# Antibody Fv changes against an archaeal YhbY family RNA-binding protein

The target was an archaeal YhbY family RNA-binding protein: MENLRKRLNTSKPSVRIGKAGTDNIIEEIKRQLEDNGLIKIRVLKAARSERSTGEIAKEVADATNSEIIQIVGNSFGLLRRRRSLHTR

Starting Fv, numbered sequentially along each chain: VH: EVQLVESGGGLVKPGGSLKLSCAASGFTFSKYAMSWVRQTPEKRLEWVAMILARSGTTYYPDSVKGRFTISRDNAKNTLYLQMSSLRSEDTAMYYCARIYQGMILDYWGQGTLVTVSA VL: DIQMTQSPASQSASLGESVTITCLASQTIDEELAWYQQKPGKSPQLLIYAADNLQDGVPSRFSGSGSGTKFSFKISSLQAEDFVSYYCQQAEDDPLTFGGGTKLEIK

Backbone model:
């Protein structure tokens, strides 16, 4: 867990959420999670006028079935859930 | 290939109205927020309207609020800009643009010219 | 509103040279800056997003850098087709705002 947070702290965001919302990027987020397991998302100021970064992070994590592992400033990290690995 | 084709520009007198259209192809139009951006004769770029994909919520800068209405018909893959109470400062090339993540305008149409002159 | 100050307004250069264009934001926009190219009679085309990410299909001679309030756009080894106009745009906050543009002219 601490190694994942360190990686997020030093990485650049790979996805940005602005006022246009998330409608066309949910599938891209799922694809990046499948490929990399871990992604960093930045919430732009225009998106935060009515919702916090934490509220947006929960909405996106729910829509992508992923885990929030960090919320720092205006960014959050998502981790891919691996349900099939727990049954092995 | 993504394509955006504007139409409906022309010459109008101050106080007049005009409706612009933008035909979209090459992508799932209903999933993308869309924008109108204009370029003045002085070559300045100005954002003038945005419409979200799912909710259809619209946003405008103060300069056009109450005079311009952005709308979309997802069944026809078409974006619209209804302009009313036109002023000389509304003279510009009007571009249709697609919004990707954040507020990035990743594809633009070729534009349609609107001239407002007495 | 976030004001974008782009400089220079115009610049002359020769083929094969390098040029740098600057945008200053009136407040921090982190990395949320895009650069567009506009050829005469055409619409703007996205070149760079998030300060330093090249759009697919854009030649590697184009690059961007910066964060916070100061951003640079560089063209290395200028080609004839590069002598056109360039605009920055902040994507951080409402309303979307653009720099005033830079016209690049061949000496």
């Amino acid at each position: 867990m601490e190694n994942l947070r360190k990686r997020l702290n030093t990485s650049k965001p790979s996805v940005r959420i602005g006022k246009a919302g998330t409608d066309n990027i949910i599938e891209e987020i799922k694809r990046q999670l499948e490929d990399n397991g871990l992604i960093k998302i930045r919430v732009l100021k225009a998106a935060r006028s009515e919702r916090s970064t934490g509220e947006i992070a929960k909405e996106v994590a729910d829509a992508t079935n992923s885990e929030i592992i960090q919320i720092v400033g205006n960014s959050f990290g998502l981790l891919r859930r691996r349900r099939s690995l727990h049954t092995r | 290939e993504v394509q955006l084709v504007e139409s409906g520009g022309g010459l109008v007198k101050p106080g007049g109205s005009l409706k612009l259209s933008c035909a979209a192809s090459g992508f799932t139009f209903s999933k993308y927020a869309m924008s109108w951006v204009r370029q003045t004769p002085e070559k300045r770029l100005e954002w003038v309207a945005m419409i979200l994909a799912r909710s259809g919520t619209t946003y405008y800068p103060d300069s056009v609020k109450g005079r311009f209405t952005i709308s979309r018909d997802n069944a026809k893959n078409t974006l619209y800009l209804q302009m009313s109470s036109l002023r000389s400062e509304d003279t510009a090339m009007y571009y249709c643009a697609r919004i990707y993540q954040g507020m990035i305008l990743d594809y633009w149409g070729q534009g349609t010219l609107v001239t407002v002159s007495a | 509103d976030i004001q974008m100050t782009q400089s220079p307004a115009s610049q002359s250069a020769s083929l094969g040279e390098s040029v740098t264009i600057t945008c200053l934001a009136s407040q921090t926009i982190d990395e949320e800056l895009a650069w567009y190219q506009q050829k005469p009679g055409k619409s703007p085309q996205l070149l760079i997003y998030a300060a330093d990410n090249l759009q697919d299909g854009v030649p590697s001679r184009f690059s961007g850098s910066g964060s916070g309030t100061k951003f640079s756009f560089k063209i290395s080894s200028l080609q004839a087709e590069d002598f056109v106009s360039y605009y920055c745009q902040q994507a951080e906050d409402d309303p979307l705002t653009f720099g005033g543009g830079t016209k690049l002219e061949i000496k």

All structures and binding outcomes here were computed, not measured.

## Candidate 1: heavy-chain Y100F

Heavy-chain Y100, in CDR-H3, only grazed target N24, I25 and E28. Changing it to phenylalanine left predicted binding about level with the baseline, the starting Fv, so the change was dropped. F100 made a backbone hydrogen bond to target N24. The tyrosine hydroxyl had probably contributed little.

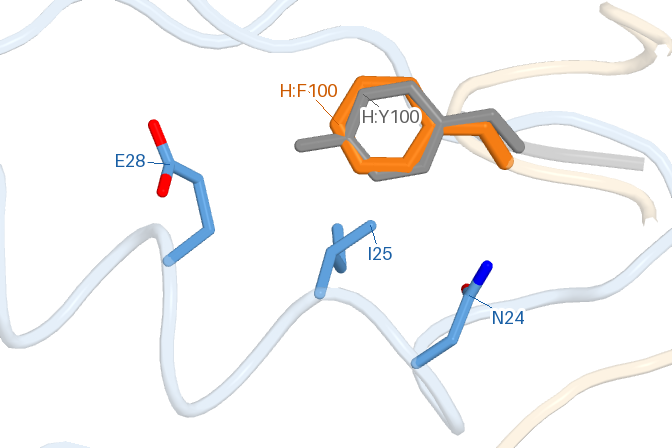
Heavy-chain Y100F near target N24, I25 and E28, with the old side chain gray, the new one orange and target residues blue. Throughout, dashed lines are the polar contacts of just the one model drawn; some don't hold up in repeat predictions, and the text doesn't count them.

## Candidate 2: heavy-chain Y59D, Y100K and G102M

Heavy-chain Y59 lay against target K19, Y100 had only its marginal contacts, and G102 shared a backbone-to-backbone hydrogen bond with target R16. Together, these changes produced far weaker predicted binding.

The model could not place the Fv reliably, leaving no contacts to interpret. Glycine may be what lets CDR-H3 approach the target strand so closely, but any of the three changes could have been responsible.

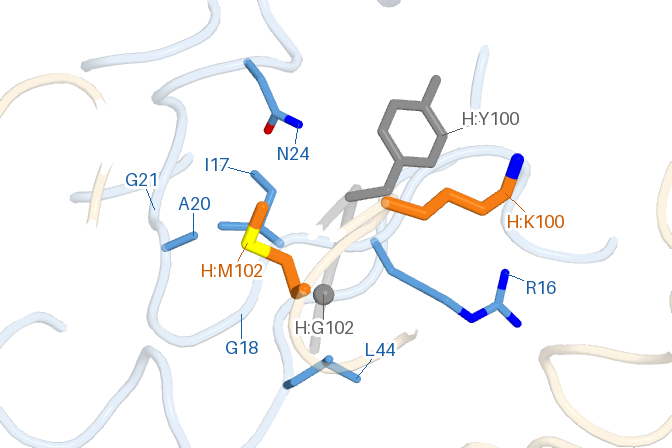
Heavy-chain G102M and Y100K with target R16, I17, G18, A20, G21, N24 and L44.

## Candidate 3: heavy-chain K31S

Heavy-chain K31, in CDR-H1, brushed target D23 and N24. Predicted binding after K31S was about the same, and the baseline stood. S31 formed a backbone-to-backbone hydrogen bond with target N24. Such a bond needs no particular side chain, and the lysine had apparently added little.

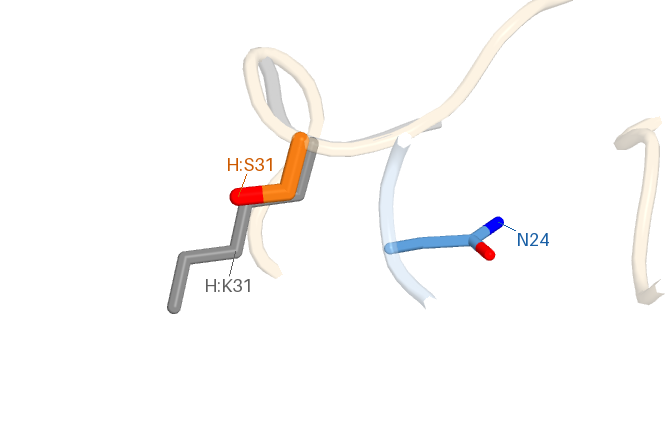
Heavy-chain K31S beside target N24.

## Candidate 4: light-chain D30E

Light-chain D30, in CDR-L1, rested against target R42 and formed a salt bridge with it. By the model's reckoning, D30E was a stronger binder, and it became the baseline.

E30 kept both interactions, while neighboring light-chain E31 gained a salt bridge to target R16. Glutamate carries the same charge one carbon farther out, which may have let the acidic loop settle more comfortably against these arginines.

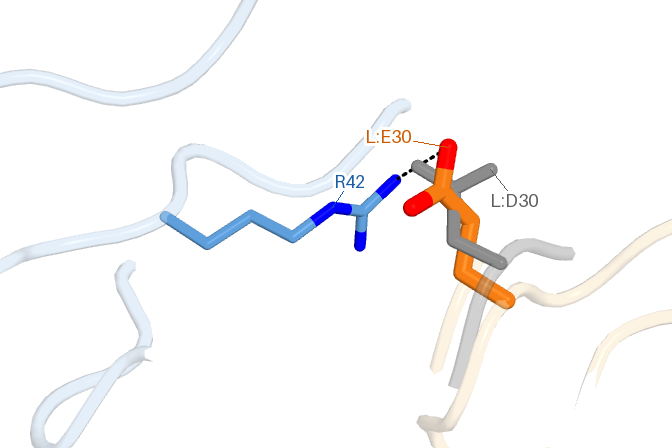
Light-chain D30E beside target R42.

## Candidate 5: heavy-chain Q101Y

Heavy-chain Q101, in CDR-H3, contacted target V15 and hydrogen-bonded to the backbone of target R16. As a variant of the baseline, Q101Y was predicted to bind more weakly and was discarded.

Y101 still covered V15 but lost the hydrogen bond. Elsewhere, heavy-chain A53 met target D23, and light-chain E31 lost its salt bridge. The glutamine amide probably suited the exposed backbone of the target strand in a way a bulky ring could not.

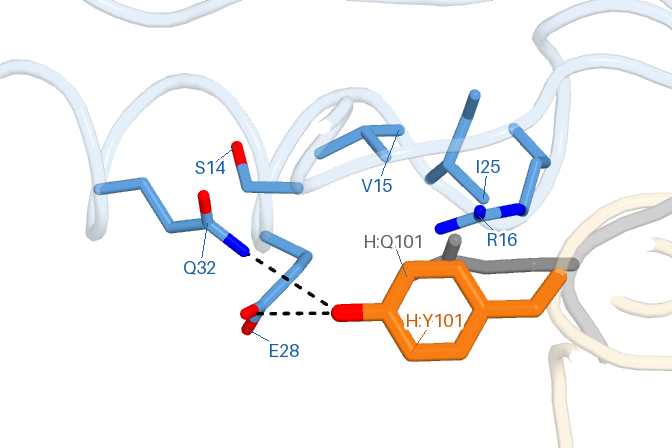
Heavy-chain Q101Y with target S14, V15, R16, I25, E28 and Q32.

## Candidate 6: light-chain E32Y and D94A

Light-chain E32 lay against target R16 and L44 and formed salt bridges with target R16 and R42. Light-chain D94 touched and paired with target K19. Predicted affinity for the double change fell sharply.

No dependable bound arrangement emerged. Two acids had been removed from a basic surface, and I would suspect E32 more because it served two arginines, though neither change was tested alone.

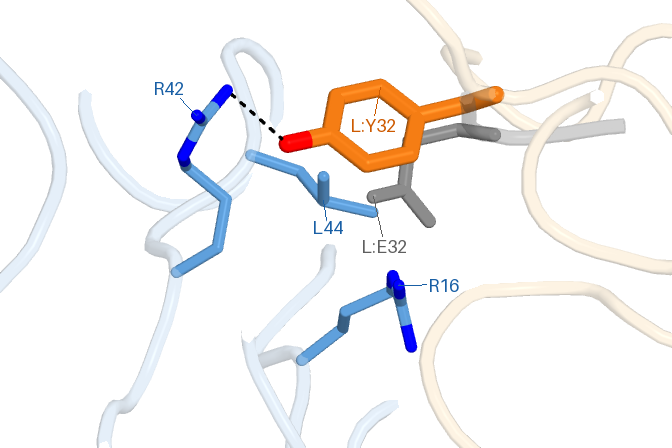
Light-chain E32Y with target R16, R42 and L44.

## Candidate 7: heavy-chain A33L and light-chain D94E

Heavy-chain A33, in CDR-H1, sat against target A20, while light-chain D94 held its salt bridge to target K19. This candidate was predicted to bind far more loosely than the baseline.

L33 still touched A20, E94 kept the salt bridge, and light-chain Q27 gained a hydrogen bond to target K45. However, heavy-chain Y32 lost target N24, and heavy-chain R54 lost its salt bridge to target D23. With both losses on the heavy-chain side, crowding by leucine was a plausible cause.

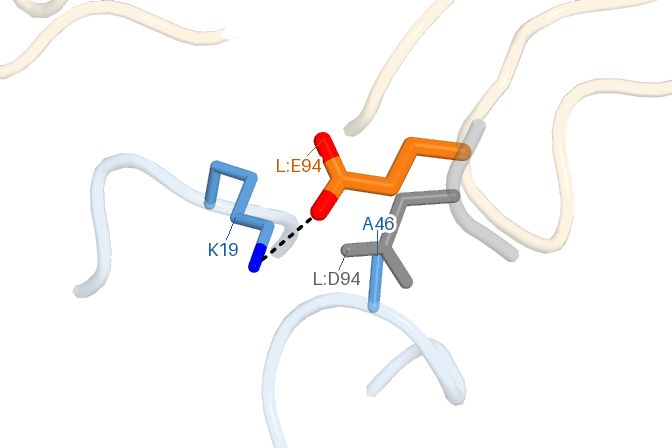
Light-chain D94E with target K19 and A46.

## Candidate 8: heavy-chain M103E and light-chain D94S

In this baseline, heavy-chain M103 of CDR-H3 had no consistent target contact, and light-chain D94 paired with target K19. The two changes produced tighter predicted binding, and both were carried forward.

E103 nestled against target G18 and K19 and hydrogen-bonded to the backbone of target K19 and A20. S94 only skimmed target K19 and A46, and heavy-chain M50 lost its contact with K19. A carboxylate is well suited to accepting hydrogen bonds from a loop's backbone NH groups, which may have outweighed the lost salt bridge. The individual contributions were not separated.

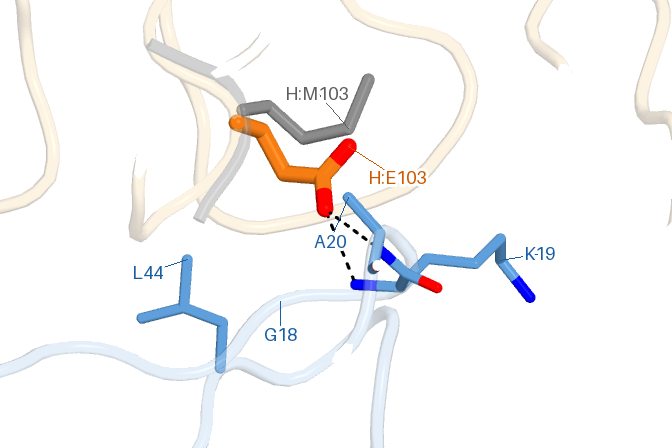
Heavy-chain M103E with target G18, K19, A20 and L44.

## Candidate 9: heavy-chain A33M

Heavy-chain A33, facing target A20, was changed to methionine. Predicted binding afterward was much weaker.

M33 kept the contact, and heavy-chain A53 gained a backbone hydrogen bond to target D23. But heavy-chain I99 no longer touched A20, and heavy-chain E103 lost its bond to that residue's backbone. Even a flexible side chain seemed to push the target loop away from CDR-H3.

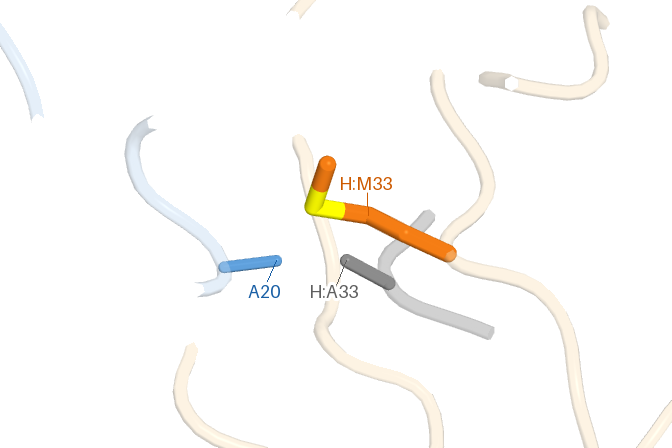
Heavy-chain A33M beside target A20.

## Candidate 10: heavy-chain A33L

Here leucine replaced heavy-chain A33, against target A20, with no accompanying change. The model judged it a far weaker binder than the baseline.

L33 touched A20, but heavy-chain I99 lost that contact, and heavy-chain K31 and Y32 lost their interactions with target N24. Leucine alone could therefore plausibly account for candidate 7. Both larger side chains pointed to a space with room for little more than a methyl group.

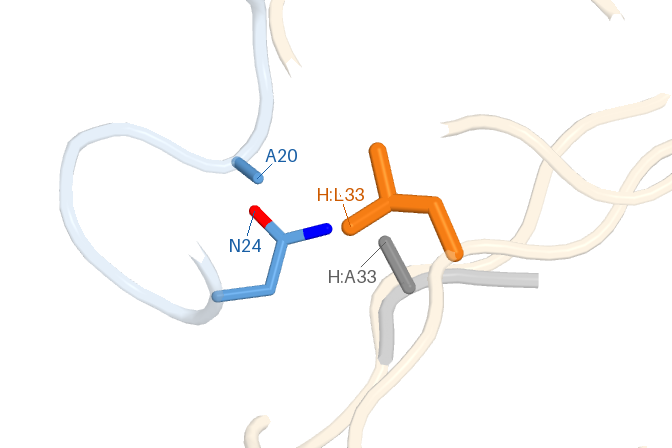
Heavy-chain A33L with target A20 and N24.

## Candidate 11: heavy-chain K31Y and light-chain A91L

In this baseline, heavy-chain K31 shared a backbone-to-backbone hydrogen bond with target N24. Light-chain A91, in CDR-L3, was just within reach of target L44. The variant was a weaker predicted binder and was set aside.

Y31 kept the bond and reached target E27, while L91 still hardly met L44. Heavy-chain I99 and Y100 gained backbone hydrogen bonds to target N24. These contacts did not explain the decline.

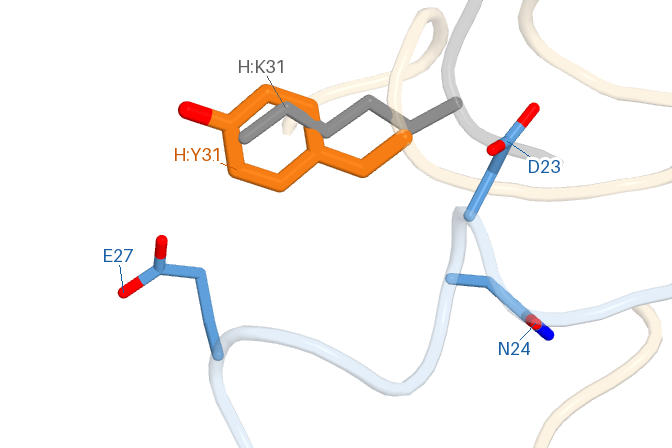
Heavy-chain K31Y with target D23, N24 and E27.

## Candidate 12: heavy-chain Y32N and Y59K, light-chain D52N

Heavy-chain Y32 lay against target N24, heavy-chain Y59 lay against target K19, and light-chain D52 formed a salt bridge with target K12. Predicted affinity for the triple change dropped steeply.

N32 and N52 kept only faint contact with their partners, and heavy-chain I99 lost target A20. K59 stayed on K19 and added a salt bridge to target E50. Heavy-chain M50 and light-chain S94 also engaged K19, and I99 hydrogen-bonded to N24 through its backbone. Losing the ring at heavy-chain 32 and the charge at light-chain 52 may have outweighed these gains, though no single change could be blamed.

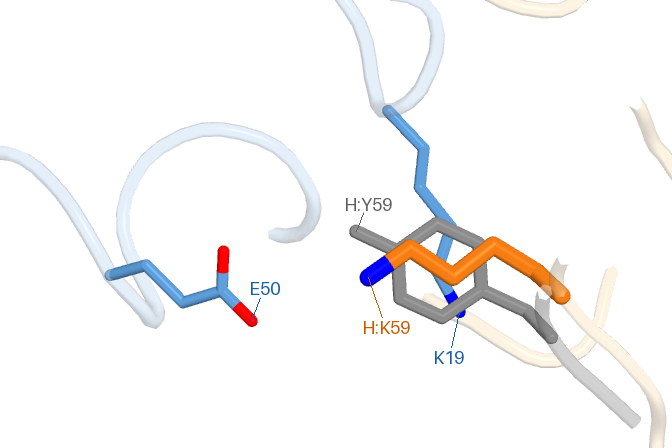
Heavy-chain Y59K with target K19 and E50.

## Candidate 13: light-chain E31Q

Light-chain E31, in CDR-L1, formed a salt bridge with target R16. E31Q came out roughly on par with the baseline in predicted binding and was not kept.

Q31 had little contact with R16. The bridge was probably dispensable because light-chain E32 already paired with that arginine, which also made it a doubtful explanation for candidate 4's gain.

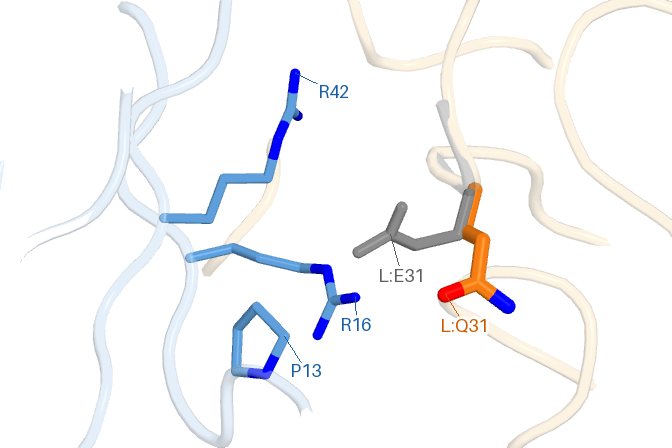
Light-chain E31Q with target P13, R16 and R42.

## Candidate 14: heavy-chain Y32F, R54Q and E103D

Heavy-chain Y32 contacted target N24, and heavy-chain R54 touched and formed a salt bridge with target D23. Heavy-chain E103 lay on target G18 and K19, bonding to the backbone of K19 and A20. These changes produced tighter predicted binding and became the baseline.

F32 stayed on N24, Q54 stayed on D23 with a backbone hydrogen bond in place of the salt bridge, and D103 kept the glutamate's interactions. Heavy-chain M50 regained target K19, and heavy-chain I99 added a backbone hydrogen bond to N24. The shorter acid may have drawn the loop closer, or removing an arginine may have suited this basic target. The credit belonged to the set.

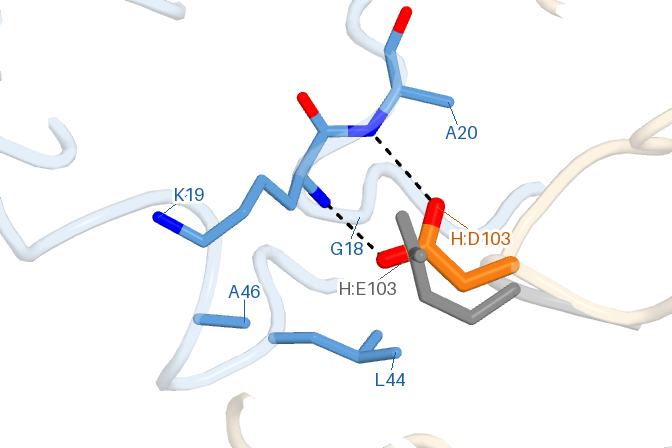
Heavy-chain E103D with target G18, K19, A20, L44 and A46.

## Candidate 15: light-chain E92H and D93N

In CDR-L3, light-chain E92 paired with target R42, touched target K45 and made backbone-to-backbone hydrogen bonds with target K45 and A46. Light-chain D93 touched and paired with K45. Predicted binding after these changes was weaker, and the baseline stood.

Both new residues still touched K45, but both salt bridges and the backbone bond to K45 were gone. Light-chain E31 picked up a salt bridge to R42, while light-chain E30 no longer lay against it. This basic patch likely preferred the acids.

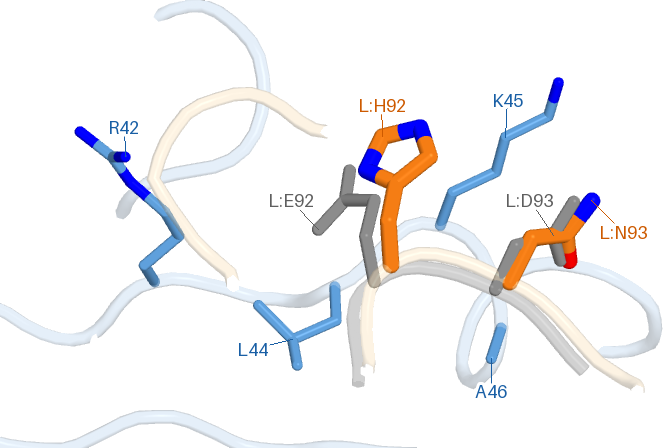
Light-chain E92H and D93N with target R42, L44, K45 and A46.

## The final design and what the target wants

Candidate 14 was the best overall, with a confidently modelled interface and far stronger predicted binding than the start. It carried heavy-chain Y32F, R54Q and M103D, plus light-chain D30E and D94S.

Final sequence: VH: EVQLVESGGGLVKPGGSLKLSCAASGFTFSKFAMSWVRQTPEKRLEWVAMILAQSGTTYYPDSVKGRFTISRDNAKNTLYLQMSSLRSEDTAMYYCARIYQGDILDYWGQGTLVTVSA VL: DIQMTQSPASQSASLGESVTITCLASQTIEEELAWYQQKPGKSPQLLIYAADNLQDGVPSRFSGSGSGTKFSFKISSLQAEDFVSYYCQQAEDSPLTFGGGTKLEIK

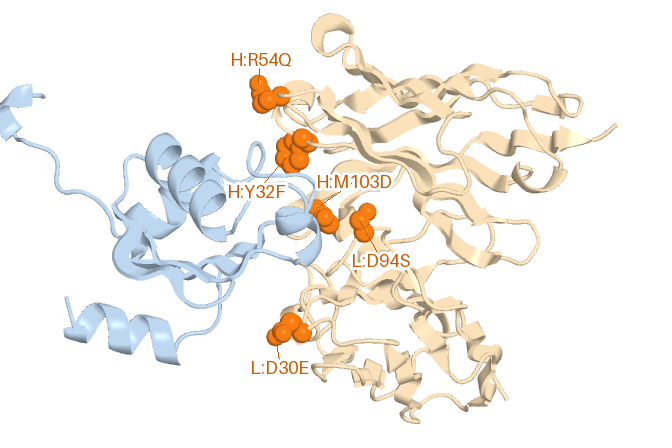
The final complex, with the target pale blue, the Fv pale orange and side chains that differ from the start as orange spheres.

On the light chain, the predictions favored acids facing the target's basic residues: E30, E32 and E92 around target R42, E32 also on target R16, D93 on target K45 and D52 on target K12. The evidence was clearest for glutamate at 30, since the others were changed only in groups. Light-chain 31 and 94 did not need a charge.

On the heavy chain, they favored satisfying the target's backbone, with Q101 and G102 bonding to target R16 and a carboxylate at 103 bonding to target K19 and A20. The best designs also kept alanine at heavy-chain 33 against target A20, an aromatic ring at 32 against target N24, and Y59 against target K19.

The predictions argued against enlarging heavy-chain A33, putting tyrosine at heavy-chain 101, or neutralizing light-chain acids in pairs. New contacts alone were a poor guide, as several candidates gained some and were still predicted to bind more weakly.